Client: My target is a VapC family toxin from a Mycobacteriales type II toxin-antitoxin system: MGSNGLLDTSVLFSLDEIDPDELPDSWSISAITLAEIQAGPAAAKDPVEVARRANQAHVISELVDCIPFDARAAHAYAVIYAAVIQSGRKPARRAFDLLIASCAMAEGLDLYTRNPADFRGLEELIRIVAI

The starting nanobody, numbered sequentially, is: QVQLVESGGGSVQAGGSLRLSCVASGDTRRIIAYGWFRQAPGKEREGVAALDLITDKTYYADSVKGRFTVSLDNAKNTVYLQMNSLKPEDTALYYCAAARNILGRDIYASKVDYWGQGTQVTVSA

Predicted structure:
């Protein structure tokens, strides 16, 4: 059985720097990550970067499986939110990260990230794989 | 299921050129990398060139860098390997490869999901 995982935005943007052996055998992204990528062209300052980001968004939309943020993820979010509060932290500081983690929890997927500190406190709820 | 069919192999004298083609068919929607590998008699299969579609990066083995070019024609689902300035040590069976993961700068064979049957390239001195 091959590994299956959800890549956060940090991993997706760093794919050209990551040893492929550190990636799961199959992987997907969340709709939250897709939204960040789709917003990219509008945030760019010059036409070359606009074009690059637009092409990136197109390729990812066509080639990569996307996990929706649905009611199951919303239920998972309640558990994650409580864990962040119990840790003494404010959920608003990590809103996108917590929504991504909710998708991973709802689907039973390991969460692959380059920034494991962004998910501190959630290690009992989801497996976080630092790469 | 993806099928890969290579063509364009043959015999050429050193210094010559060949262009290999690989037609991909079937469910190619999940393919995010294509590559070319080669295996000479008595040697291990080695990565030659890779095209990672998500990063839009191409990678080449040091032995072919500057001489070989990988490209994709999306309209034809066809991957090409342009081989220029061929040397006798380029003689090998060349395989088209497709992956549902990135191949990376080291062009990992272990990441390949689909292989072609191979096409022979022979370079005479």
């Amino acid at each position: 059985m091959g590994s299956n995982g959800l890549l956060d935005t940090s991993v997706l943007f760093s794919l050209d720097e990551i040893d492929p052996d550190e990636l799961p055998d199959s992987w997907s992204i969340s709709a939250i990550t897709l939204a960040e990528i789709q917003a990219g062209p509008a945030a760019a300052k010059d036409p070359v970067e606009v074009a690059r980001r637009a092409n990136q968004a197109h390729v990812i939309s066509e080639l990569v499986d996307c996990i929706p943020f649905d009611a199951r993820a919303a239920h998972a979010y309640a558990v994650i939110y409580a864990a962040v509060i119990q840790s003494g932290r404010k959920p608003a500081r990590r809103a996108f990260d917590l929504l991504i983690a909710s998708c991973a929890m709802a689907e039973g997927l390991d969460l692959y990230t380059r920034n494991p500190a962004d998910f501190r406190g959630l290690e009992e709820l989801i497996r976080i794989v630092a790469i | 299921q993806v099928q890969l069919v290579e063509s364009g192999g043959g015999s050429v004298q050193a210094g010559g050129s060949l262009r290999l083609s690989c037609v991909a068919s079937g469910d190619t929607r999940r393919i995010i990398a294509y590559g070319w590998f080669r295996q000479a008699p008595g040697k291990e299969r080695e990565g030659v060139a890779a095209l990672d579609l998500i990063t839009d990066k191409t990678y080449y083995a040091d032995s072919v860098k500057g001489r070989f070019t990988v490209s994709l024609d999306n309209a034809k689902n066809t991957v090409y390997l342009q081989m220029n300035s061929l040397k006798p040590e380029d003689t090998a069976l060349y395989y088209c490869a497709a992956a549902r993961n990135i191949l990376g700068r080291d062009i990992y064979a272990s990441k390949v999901d689909y292989w072609g049957q191979g096409t022979q390239v022979t370079v005479s001195a």

Consultant: All structures and binding effects here are predicted rather than measured.

Client: What happens with serine in place of the nanobody's Thr55 and glutamine in place of Asp56, both in CDR2?

Consultant: Predicted affinity increases, making this the working design. Ser55 gives up threonine's packing on target Leu15 and only grazes Asp16, but Gln56 hydrogen-bonds to target Asn55, where aspartate had no stable partner. Binder Lys57 also gains a salt bridge to Asp16. Glutamine's reach may help, though neither replacement is isolated.

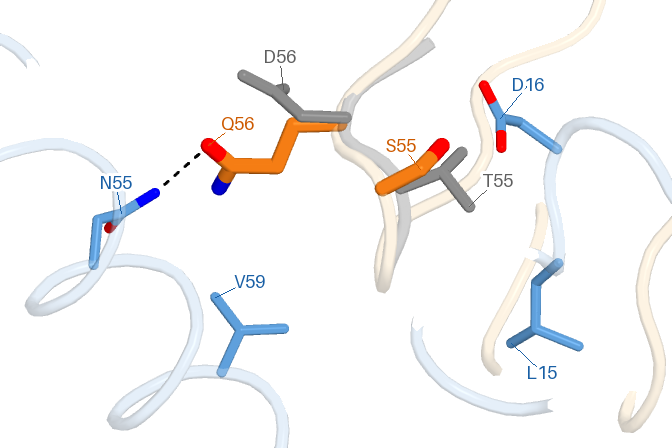
Ser55 and Gln56 with target Leu15, Asp16 and Asn55, showing old side chains in gray, new ones in orange and target residues in blue. Dashes in these pictures mark polar contacts in a single prediction; the text follows the consensus of the predictions, so the two can differ.

Client: And phenylalanine in place of Ile54, with methionine in place of Gln56?

Consultant: The modelled interface deteriorates sharply, and no reliable pose emerges. Ile54 sits against target Leu15 and Ile60, where a ring may not fit, and methionine cannot reproduce glutamine's hydrogen bond to Asn55. Either could be responsible.

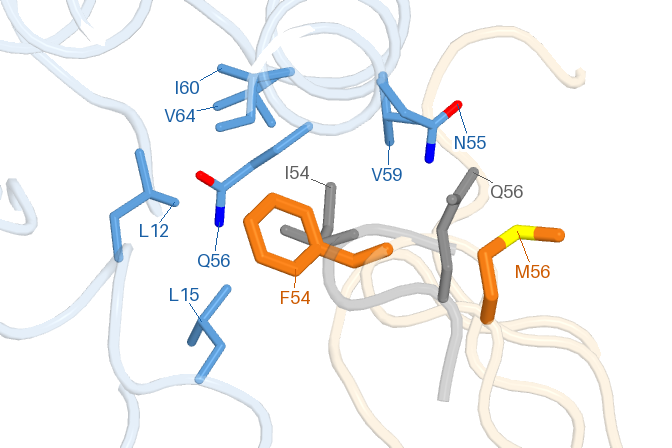
Phe54 and Met56 with target Leu15, Asn55 and Ile60.

Client: What about asparagine in place of Tyr59?

Consultant: Predicted affinity is lower. The light touch on target Asp16 disappears, as do binder Tyr108's contacts with Asp19 and Asp21. The ring may support its neighbours more than it binds directly.

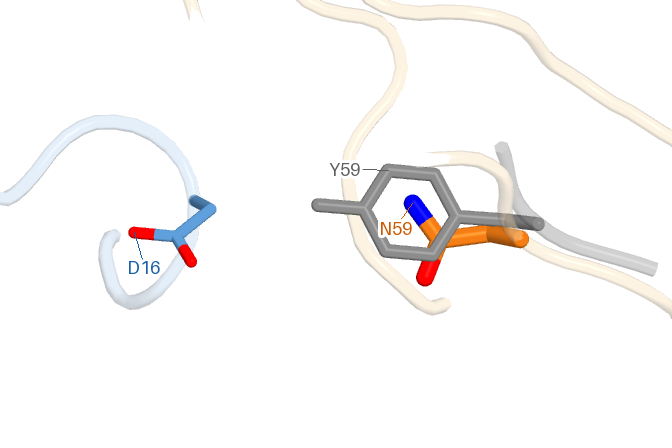
Asn59 with target Asp16.

Client: Phenylalanine in place of Leu53?

Consultant: Predicted affinity decreases. Both side chains rest on target Leu63. Neighbouring CDR2 residues gain contacts, but binder Lys111 loses its packing and salt bridge with Asp21, which may outweigh them.

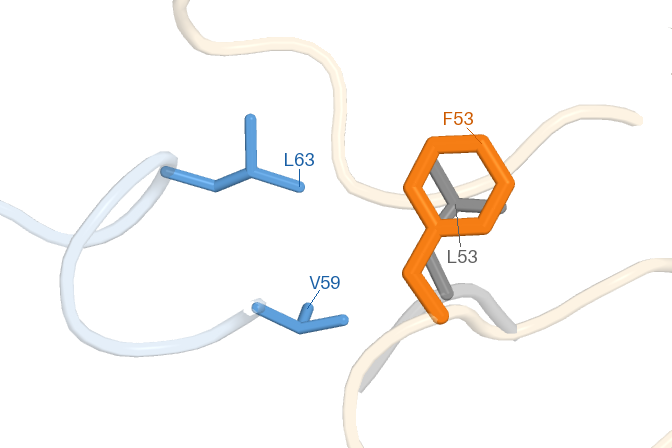
Phe53 with target Val59 and Leu63.

Client: Suppose we have leucine in place of Lys57 and methionine in place of CDR3's Tyr108?

Consultant: Predicted affinity is essentially unchanged, so the working design stands. Leu57 still lies against target Asp16 but forms no salt bridge. Met108 keeps Pro20 while losing Asp21 and the hydrogen bond to Asp19. A new bond from binder Arg105 to the Asp16 backbone may compensate.

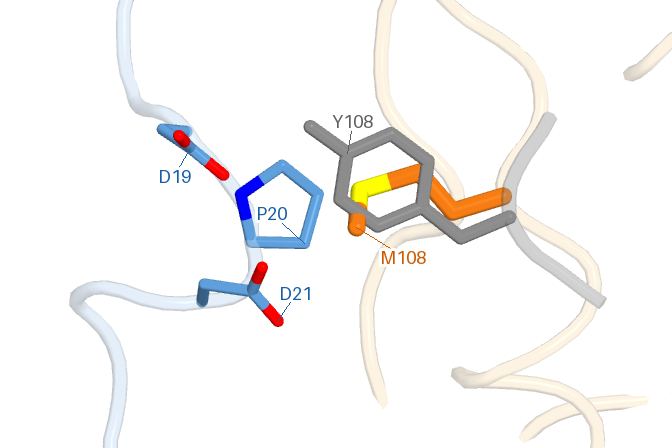
Met108 with target Asp19, Pro20 and Asp21.

Client: How about phenylalanine in place of Leu53, isoleucine in place of Leu103 and histidine in place of Asp106?

Consultant: The modelled interface improves, and all three carry forward. Phe53 again rests on target Leu63, Ile103 grazes Pro20 as leucine did, and His106 newly brushes Asp19. Removing a negative charge near that acidic stretch could help. Since Phe53 alone is unfavorable, the gain presumably needs one or both CDR3 replacements.

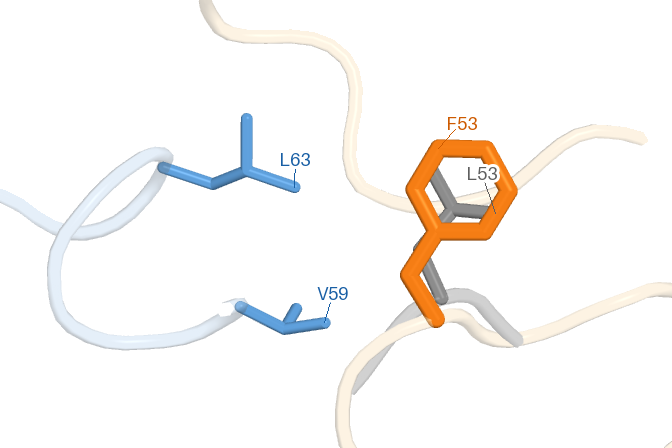
Phe53 with target Val59 and Leu63.

Client: What comes of glycine in place of Phe53 and arginine in place of Ile102?

Consultant: Predicted affinity is far lower, with no trustworthy arrangement of the complex. Glycine leaves no side chain to cover target Leu63, while arginine brings a charge where Ile102 nestles among Leu15, Pro20 and Leu23. Both plausibly hurt.

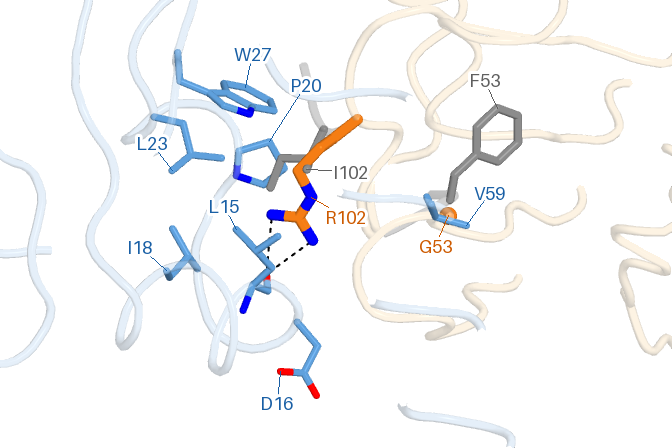
Gly53 and Arg102 with target Leu15, Pro20, Leu23 and Val59.

Client: Tyrosine in place of Lys111?

Consultant: The modelled interface deteriorates badly, leaving the binder's placement uncertain. This CDR3 lysine packs on target Pro20, hydrogen-bonds to the Leu23 backbone and forms a salt bridge with Asp25. A neutral ring cannot supply that charge pairing.

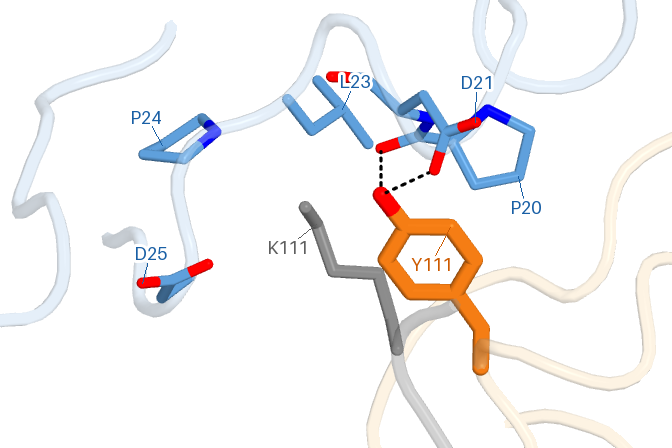
Tyr111 with target Pro20, Leu23 and Asp25.

Client: And threonine in place of Arg105?

Consultant: Predicted affinity decreases steeply. Arginine lies along target Glu17 and hydrogen-bonds to its backbone, whereas threonine merely skims Asp16. Binder Gln56 and Lys111 lose contacts too. Length and positive charge probably both suit this acidic edge.

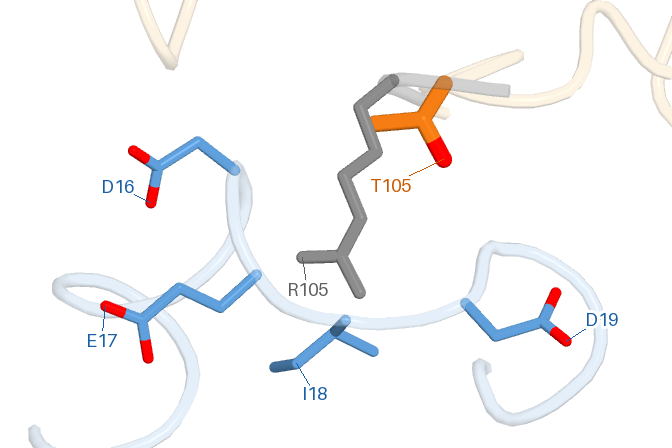
Thr105 with target Asp16 and Glu17.

Client: What if we put leucine in place of both Ile102 and Arg105?

Consultant: Predicted affinity is much lower, and no dependable pose is found. Leu105 cannot make arginine's bond to target Glu17, and Leu102 branches differently, perhaps fitting Leu15, Pro20 and Leu23 poorly. Given the threonine mutant, losing arginine might be explanation enough.

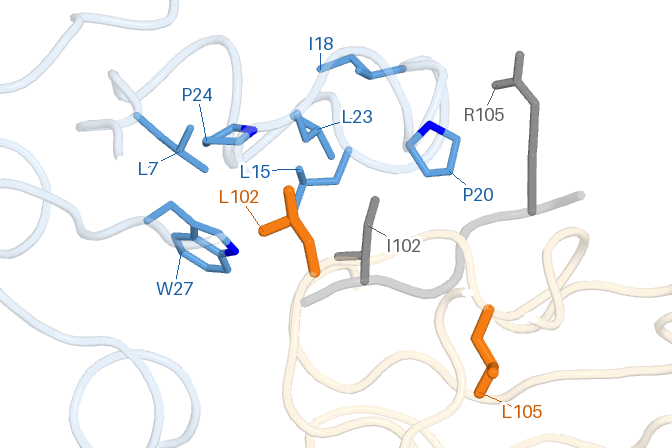
Leu102 and Leu105 with target Leu15, Pro20 and Leu23.

Client: Proline in place of Ala109?

Consultant: Predicted affinity is higher, so the working design takes Pro109. Neither residue makes steady contact with the target, although binder Tyr59 now packs on Asp16. Proline may stiffen CDR3 in a useful shape, but the contacts do not establish that.

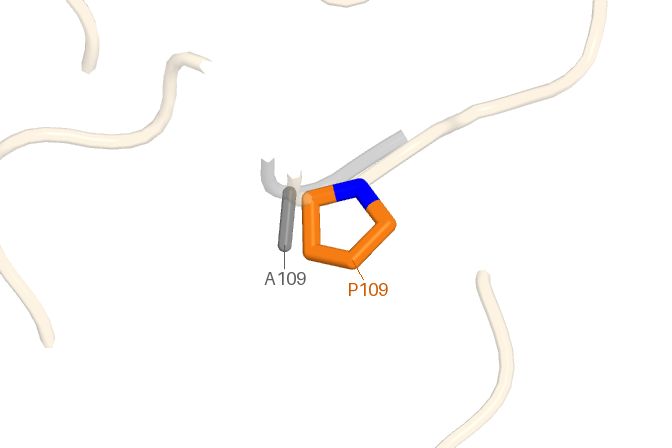
Pro109, with no target residue near enough to draw.

Client: What does valine in place of Ile102 do?

Consultant: The modelled interface deteriorates. One carbon smaller, valine keeps target Leu15 and Leu23 but loses Pro20, and binder Tyr59, Arg105 and Tyr108 each shed a contact. This hydrophobic patch seems to need isoleucine's full reach.

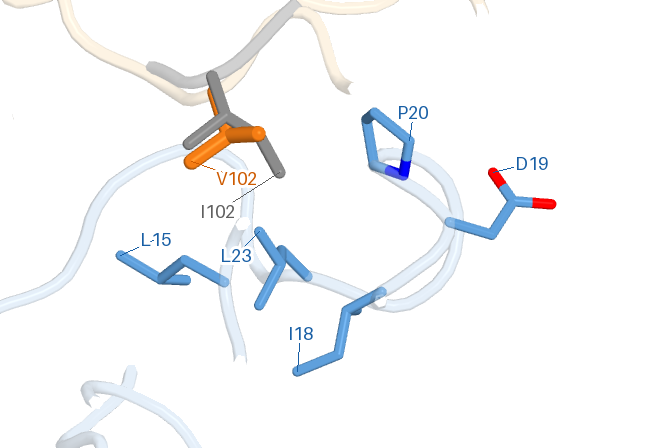
Val102 with target Leu15, Pro20 and Leu23.

Client: Tryptophan in place of Lys111?

Consultant: Predicted affinity decreases drastically, and the complex cannot be modelled with confidence. Lysine here bonds to the backbones of target Pro20 and Leu23 and pairs with Asp25. As with tyrosine, aromatic bulk appears a poor substitute for a slender, charged side chain.

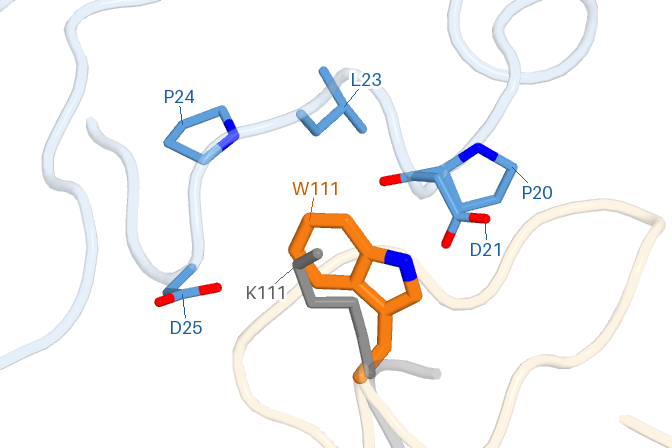
Trp111 with target Pro20, Leu23 and Asp25.

Client: And glutamate in place of Asp52?

Consultant: The modelled interface improves, and Glu52 joins the working design. Neither acid holds a target contact, and binder Ile54, Ser55 and Gln56 each lose some packing, so the contacts leave this gain unexplained.

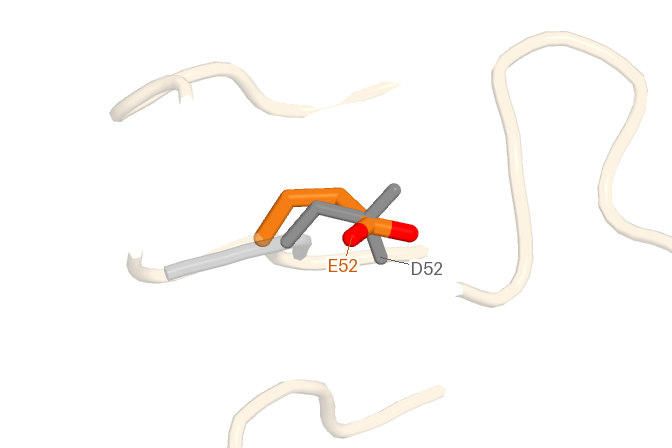
Glu52, with no target residue close enough to show.

Client: How does a mutant fare with valine in place of CDR1's Arg29, alanine in place of Phe53 and serine in place of Tyr59?

Consultant: Predicted affinity is far lower. Position 29 stays peripheral, Ala53 only skims target Val59 and Leu63, and Ser59 loses the touch on Asp16. Binder Arg105 and Lys111 also give up contacts. Uncovering Leu63 and removing the tyrosine are likely costs, though their shares cannot be separated.

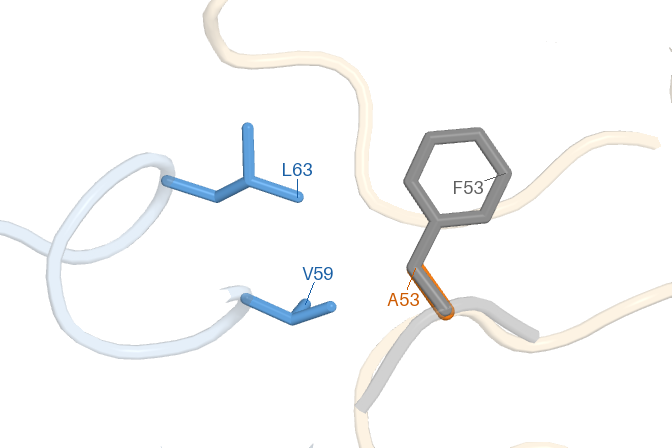
Ala53 with target Val59 and Leu63.

Client: What about arginine in place of Ser55?

Consultant: The modelled interface deteriorates severely. Where serine just brushes target Asp16, arginine packs on Leu15 and Asp16 and bonds to the Leu15 backbone. However, binder Gln56 loses its bond to Arg52, Ile102 leaves Ile18, and Arg105 no longer packs on Glu17. The larger side chain may gain its contacts by displacing others.

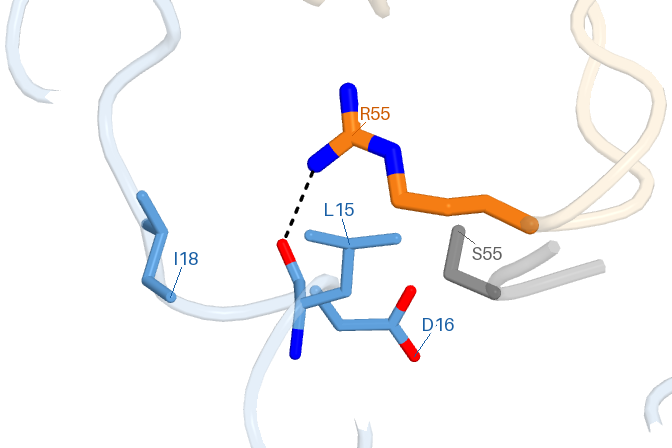
Arg55 with target Leu15, Asp16 and Ile18.

Client: Which design is best overall, and what does this target want?

Consultant: The best carries Glu52, Phe53, Ser55, Gln56, Ile103, His106 and Pro109. Its interface is confidently modelled, and its predicted affinity is much higher than the starting nanobody's.

Its sequence is: QVQLVESGGGSVQAGGSLRLSCVASGDTRRIIAYGWFRQAPGKEREGVAALEFISQKTYYADSVKGRFTVSLDNAKNTVYLQMNSLKPEDTALYYCAAARNIIGRHIYPSKVDYWGQGTQVTVSA

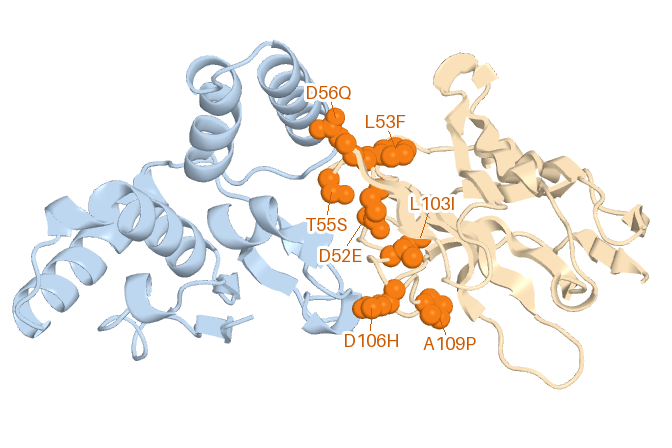
The final complex, with the target pale blue, the binder pale orange and side chains that differ from the start as orange spheres.

Consultant: The predictions favor well-fitted hydrophobic side chains bordered by polar ones. Binder Ile102 covers target Leu15, Ile18, Pro20 and Leu23, Ile54 meets Leu15 and Ile60, and a sizeable hydrophobe at 53 rests on Leu63.

For the target's acidic stretch, they favor long, positive side chains: Lys111 at Asp25 and the nearby backbone, and Arg105 at Glu17. Binder Gln56 supplies hydrogen bonds to target Asn55 and the Arg52 backbone. Binder Arg30 pairs with Asp65, and Asn101 bonds to Trp27 and the Pro24 and Asp25 backbones, though no mutant probes those two positions. Lys57 and Tyr108 look more negotiable, at least when replaced together.

Outside the direct contacts, the predictions favor Pro109 and Glu52. They argue against aromatics at 111, shortening Arg105 or Ile102, removing Tyr59, and putting arginine at 55, despite the local contacts it adds.